# Mutating a nanobody against an XRE family transcriptional regulator

The starting design is a nanobody (VHH) that sits against its target, an XRE family transcriptional regulator from Bacteroidales, mainly through CDR2.

Target sequence: MTINERFGKIIRILYGGNKSAFASAIGVTPSVVDNITGKRQGNPSFEVIEKVSALAEVNIEWLITGKGEAFDFRSEEERRAQDIRRTSEVEIKLIEMLSTKDDTIRQQAEDIGRLKERINQLERRLEKTAGGANIEHTANAG

Starting nanobody: QVQLVESGGGLVQAEGSLRLSCLVSGDIFSISSLGWYRQAPGKQREFVARIFPSGNTYYADSVRGRFTISKDNSKKTLYLQMGSLQPEDTAVYYCRLSLGREYWGQGTQVTVSS

Structure prediction before any mutation:
Amino acid sequence: MTINERFGKIIRILYGGNKSAFASAIGVTPSVVDNITGKRQGNPSFEVIEKVSALAEVNIEWLITGKGEAFDFRSEEERRAQDIRRTSEVEIKLIEMLSTKDDTIRQQAEDIGRLKERINQLERRLEKTAGGANIEHTANAG
Amino acid sequence: QVQLVESGGGLVQAEGSLRLSCLVSGDIFSISSLGWYRQAPGKQREFVARIFPSGNTYYADSVRGRFTISKDNSKKTLYLQMGSLQPEDTAVYYCRLSLGREYWGQGTQVTVSS
């Protein structure tokens, strides 16, 4: 099902096929709706999609991707409560991800510090032996 | 000049029935989304039922199976048939019309005694 056909489904299911009623409900001209749902099968702009998102009953993810349920008829109060819970869950996950990245950055900084100290130690040893030895050393001792 | 006038509210005993009506003035009735909302004392207004121009209907979980929304385009009248009423259904019931803008009625009181 194309995005154009999904627009057609919105009009059919919610507005009984009345394109003018749909256009009025989302604040666009009937010609915008005709361009999307008529013979031209024009791509809806992001502005039009944003205006459709004001219809709380339309699942925008479904409109864009075709995946999931087309309509969501929960009350505004129920949707708001779920959005608050989802936002809290997302915030908790983000805090966990940031904490994990902070630990990774800290570990990498410690590793860099140890490697720099090791390089300094090897350079000091090379200076002591270079005064009385040939140029031979193991560059990569696994 | 869209006006919404609710009627049919009143006092009813628990398990009783009541039918609300909302008369809409204006030519936009048949192409508008219509609904019923309610507000109990000390609570926020909550959704009860909605009917779209297509005739598709949707209900809050608390009233599904007990309430029926319907409309008559020729009479420009929205209905709410309320059955199996409980004291928790006591509220002011509002008619709502939506087409780009929203319009509200004045409300009608429904009181369910135990």

Residues are numbered sequentially along each chain, not by an antibody scheme. All structures and binding changes here come from computation, not experiment.

In CDR2, P53 and S54 lie against the target's Y15, while S54 and N56 hydrogen-bond to the backbone of target I13. Nanobody F52 and S54 touch target L14, R50 and F52 meet target E57, and Y58 rests on target F73. From CDR1, I31 reaches target A21. Each variant is built on, and compared with, the best design so far, called the working design.

## 1. F52L and S98T

With F52L in CDR2 and S98T in CDR3, the nanobody is predicted to bind better. Leucine keeps the phenylalanine's contacts with target L14 and E57 and adds target F73, perhaps because a flexible, branched side chain fits between them more easily. T98 grazes target A56, where serine made no lasting contact. Neither mutation can be credited alone, and both are carried forward.

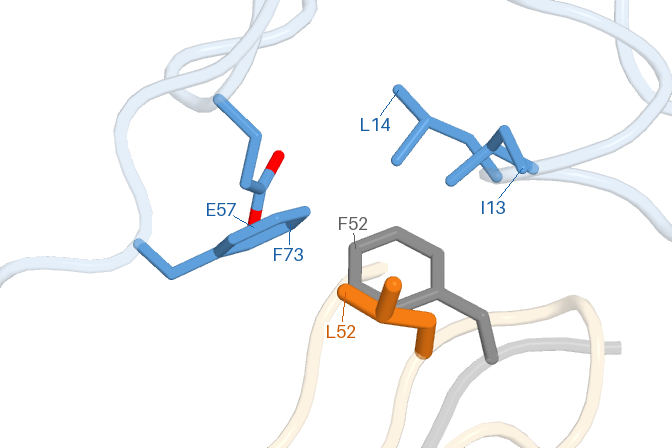
F52L beside target I13, L14, E57 and F73, with the old side chain gray, the new one orange and the target's residues blue. Dashes in these pictures mark polar contacts in a single prediction; the text counts only contacts that most of the models share.

## 2. G55D

The CDR2 mutation G55D is predicted to bind much more weakly and is dropped. Neither residue makes steady contact with the target, so contacts do not explain the loss. The loop may need a backbone conformation that glycine adopts more readily.

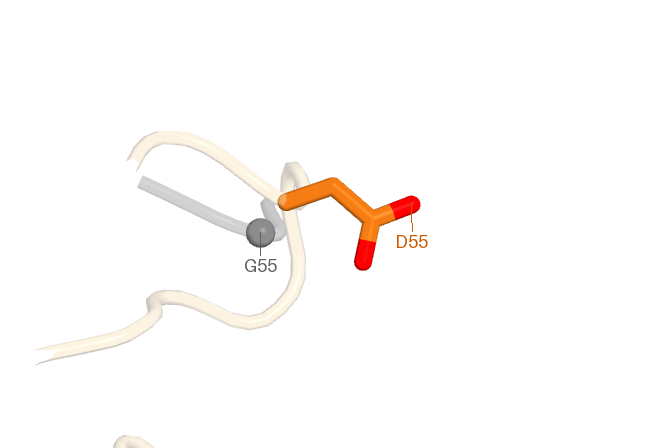
G55D, with no target residue near enough to draw.

## 3. S33T, N56Q and G100P

Combining S33T (CDR1), N56Q (CDR2) and G100P (CDR3) gives a variant predicted to bind more tightly. T33 preserves serine's hydrogen bond to target E57 and, with its extra methyl group, also packs against that residue. Q56 gives up the bond to target I13, and P100 only brushes target A54, whose backbone the glycine had bonded.

The pose shifts. Framework Y37 now hydrogen-bonds to target E78, T98 bonds to target E57, and R96 meets target S75. Meanwhile L52, S54 and Y58 lose their packing on target E57, L14 and F73, respectively. All three mutations enter the working design, their separate contributions unresolved.

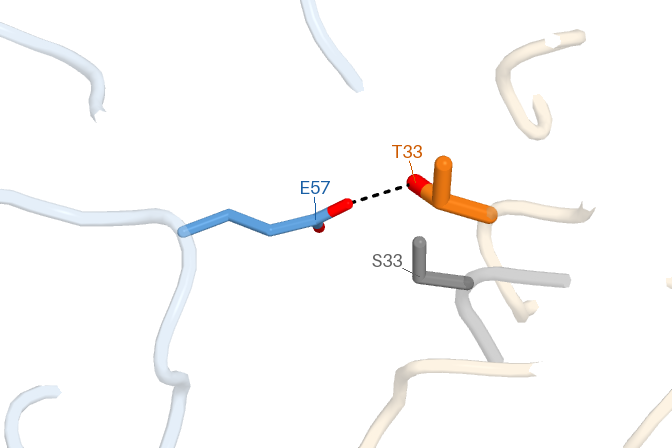
S33T beside target E57.

## 4. T33S, T98G and L99A

The variant carrying T33S, T98G and L99A is predicted to bind far worse. S33 still bonds to target E57 but no longer packs against it, G98 has no hydroxyl to bond with it, and A99 loses leucine's contact with target A25. Nanobody I31 also comes away from target Y15, A21 and S24. Shrinking these side chains together probably underfills the interface, and the set is discarded.

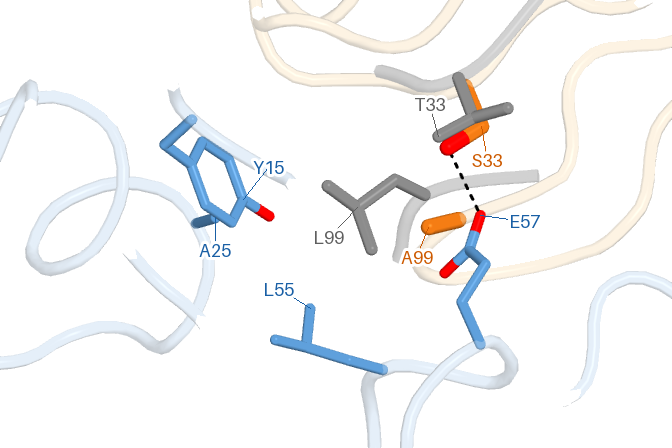
L99A and T33S with target Y15, A25, L55 and E57.

## 5. R50I and R96Q

Replacing two arginines, through R50I in CDR2 and R96Q in CDR3, yields much weaker predicted binding. In the working design, R50 lies against target F73 and R96 against target S75; the variant cannot be placed reliably at all. Long, positive side chains may suit a stretch that leads into the target's acidic E76 to E78. Both arginines stay.

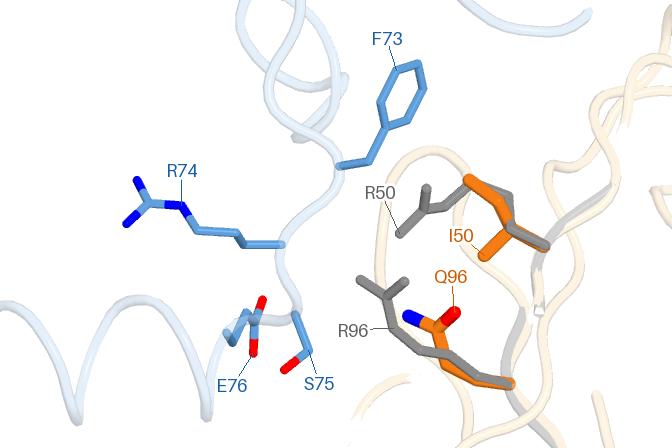
R96Q and R50I, overlaid on the earlier design's pose, with target F73, R74, S75 and E76.

## 6. E102Y

E102Y, in CDR3, is predicted to bind far more weakly. The glutamate packs on target S75 and E76 and bonds to the E76 backbone, despite their like charges. Tyrosine removes that repulsion, touches target A56 and E76, and bonds to the backbone of target R74 instead. However, Y37 loses its bond to target E78, and R96 leaves target S75. The ring seems to disturb its neighbours, and E102 is retained.

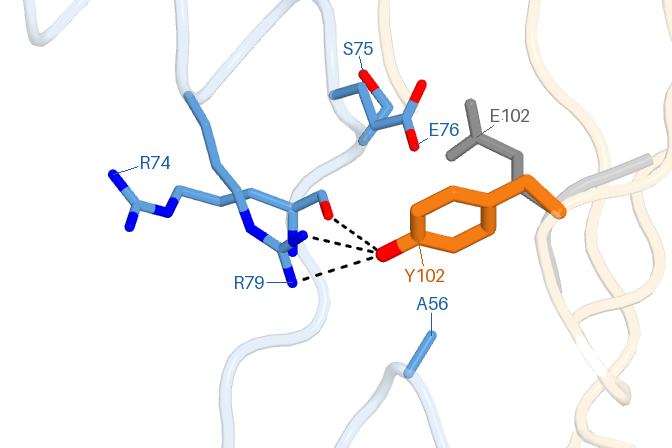
E102Y among target A56, R74, S75, E76 and R79.

## 7. G55D, L99A and P100G

Together, G55D, L99A and P100G are predicted to bind worse and are not kept. D55 again has no stable contact, A99 loses target A25, and G100 only skims target A54 to A56. Although T98 gains packing on target E57, I31 and S54 lose their backbone bonds to target Y15 and L14. The drop is smaller than for G55D alone, but the background differs, so the individual effects cannot be separated.

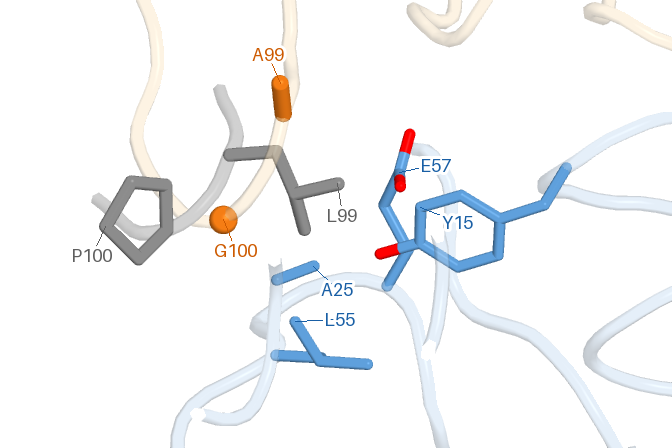
L99A and P100G with target Y15, A25, L55 and E57.

## 8. S54G

Predicted binding is much weaker with S54G in CDR2, and no dependable pose emerges. Serine packs on target Y15 while its backbone bonds to that of target L14. Glycine could make the same bond, so the serine side chain probably contributes packing or steadies the loop. S54 remains.

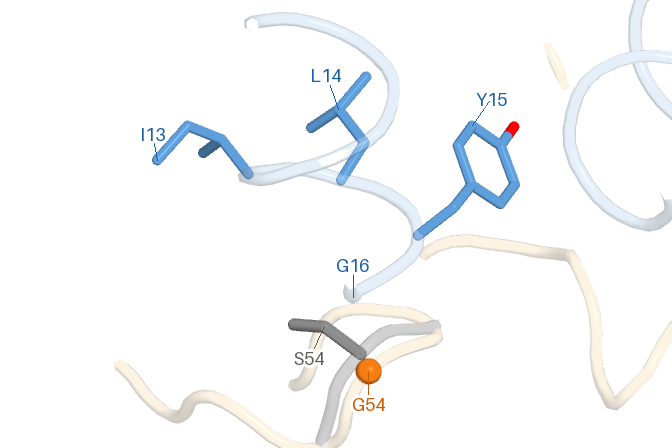
S54G, overlaid on the earlier design's pose, with target I13, L14, Y15 and G16.

## 9. P100R

With P100R in CDR3, the nanobody is predicted to bind far more tightly. Proline scarcely reached target A54, whereas arginine hydrogen-bonds to the backbone of target A25. Next door, L99 gains a backbone-to-backbone bond with target A56, and T98 trades its bond to target E57 for packing. Removing proline's constraint may let CDR3 settle against this target loop. The variant becomes the working design.

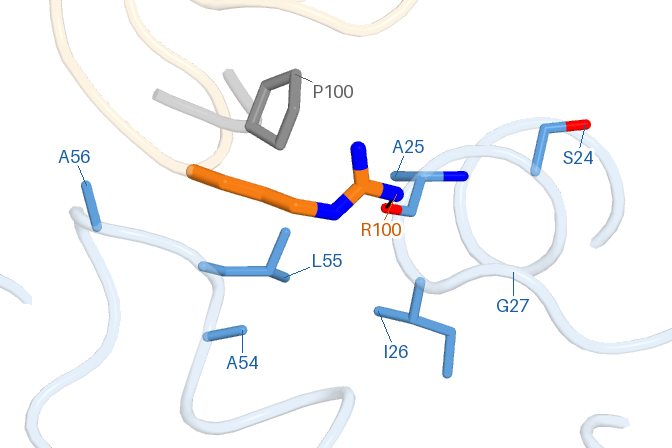
P100R near target S24 to G27 and A54 to A56.

## 10. R50K

Although it conserves charge, R50K is predicted to bind much worse. Lysine still touches target F73, but framework Y37 loses its packing on target S75 and E78 and its bond to E78. Charge alone is apparently insufficient; arginine's flat guanidinium group may help hold this side of the interface in position. R50 stays.

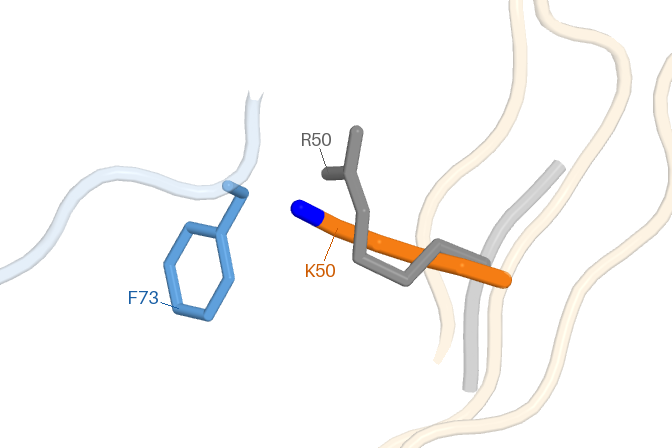
R50K beside target F73.

## 11. R100V

R100V is predicted to bind about as well as the working design. Valine cannot bond to the backbone of target A25 and packs on target A54 instead. This suggests that the gain from P100R owed more to replacing proline than to arginine's charge or hydrogen bond. With no advantage for valine, R100 is kept.

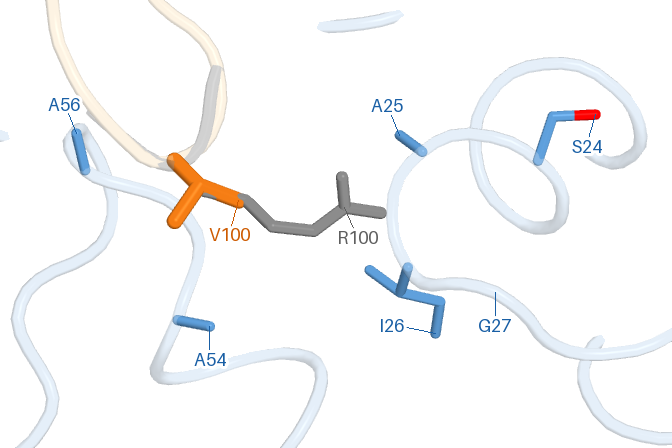
R100V near target S24 to G27, A54 and A56.

## 12. P53N

The CDR2 mutation P53N is predicted to bind far more weakly. Proline lies against target L14 and Y15, while asparagine reaches only Y15. Further away, I31 loses its bond to target Y15, and Y37 detaches from target S75 and E78. A rigid, nonpolar ring probably suits this hydrophobic patch better than a polar amide, and P53 is retained.

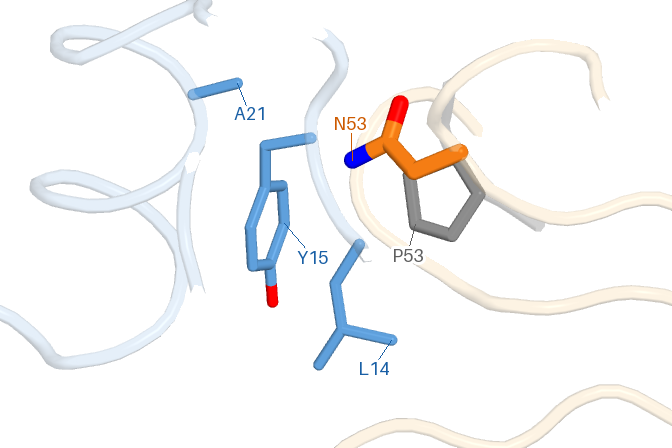
P53N with target L14, Y15 and A21.

## 13. R96Y and L99Y

Introducing R96Y and L99Y into CDR3 gives a variant predicted to bind far worse. Y96 still touches target S75. Y99 keeps leucine's packing on target L55 and backbone bond with A56, and adds packing and a hydrogen bond at target A25. E102 gains target S75, while I31 loses target A21. These contacts do not account for so large a drop, though lost charge or crowding might. Neither mutation is kept.

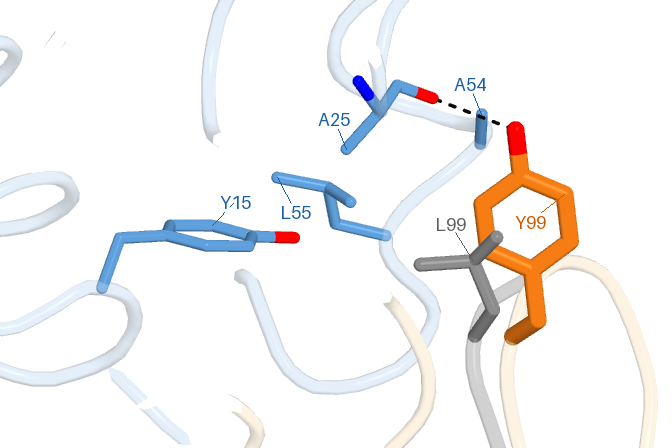
L99Y with target Y15, A25, A54 and L55.

## 14. S54R

S54R is predicted to bind much more weakly and is dropped. Where serine sat against target L14 and Y15, arginine leaves the nanobody without a reliable pose. Since glycine had the same effect, the site may need a side chain but have room for only a small one.

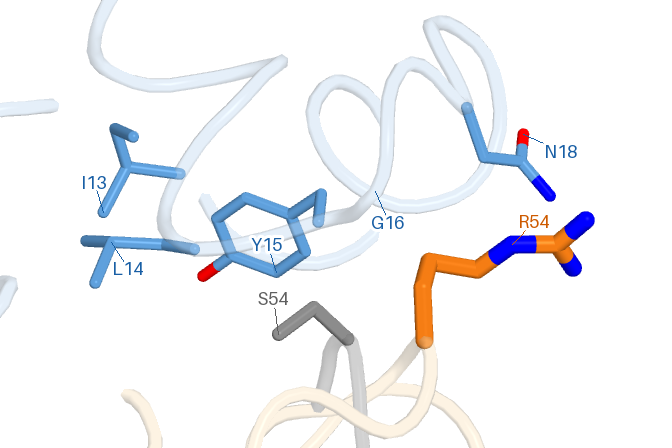
S54R with target I13 to G16 and N18.

## 15. T33S, R100G and E102S

The combination of T33S, R100G and E102S is predicted to bind far worse. The original residues engaged target E57, A25 and E76, respectively, and none of the replacements holds a steady contact. The pose shifts: Y37 bonds to the backbone of target F73 and framework Q44 meets target E77 and E78, while I31 loses target Y15, A21 and A25. The smaller residues seem unable to anchor the loops, and the working design is unchanged.

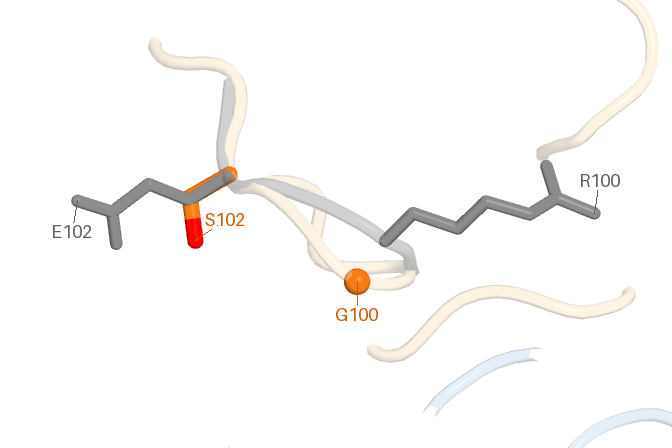
R100G and E102S, with the old nanobody overlaid on the new pose and no target residue near enough to draw.

## What the predictions favor

The best design is variant 9, which carries S33T, F52L, N56Q, S98T and G100R relative to the start. It is predicted to bind far better than the starting nanobody, with a confidently modelled interface.

Final nanobody: QVQLVESGGGLVQAEGSLRLSCLVSGDIFSISTLGWYRQAPGKQREFVARILPSGQTYYADSVRGRFTISKDNSKKTLYLQMGSLQPEDTAVYYCRLTLRREYWGQGTQVTVSS

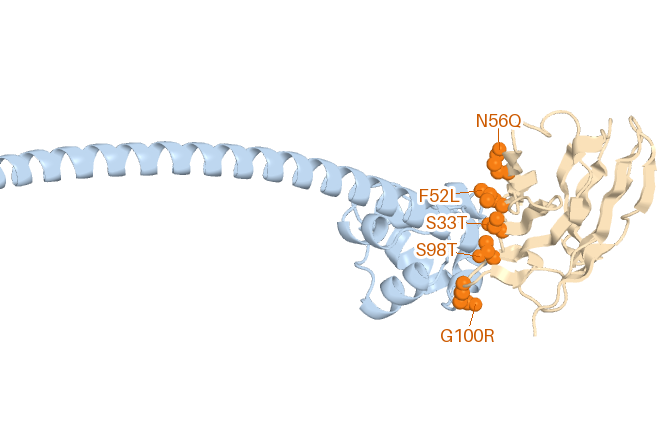
The final complex, with the target pale blue, the nanobody pale orange and the side chains that differ from the start as orange spheres.

At the target's helical L14 and Y15, the predictions favor compact residues: proline at nanobody position 53 and serine at 54, with glycine beside them at 55. Nonpolar I31 covers target A21 and A25.

Along the target's L55 to E57 loop, they favor mid-sized, branched side chains, namely T33, T98 and L99, although these were changed only in combinations. Position 100 accepts arginine or valine.

From target F73 to E78, they favor arginine at 50 and glutamate at 102. L52 and R96 add packing here, as do framework Y37 and W104, while Y37 bonds to target E78 and framework R45 forms a salt bridge with target E77.

The predictions argue against proline at 100, shrinking several contact residues at once, and tyrosines at 102 or jointly at 96 and 99. They also disfavor every substitution tried at 50, 53, 54 and 55, even the seemingly conservative R50K.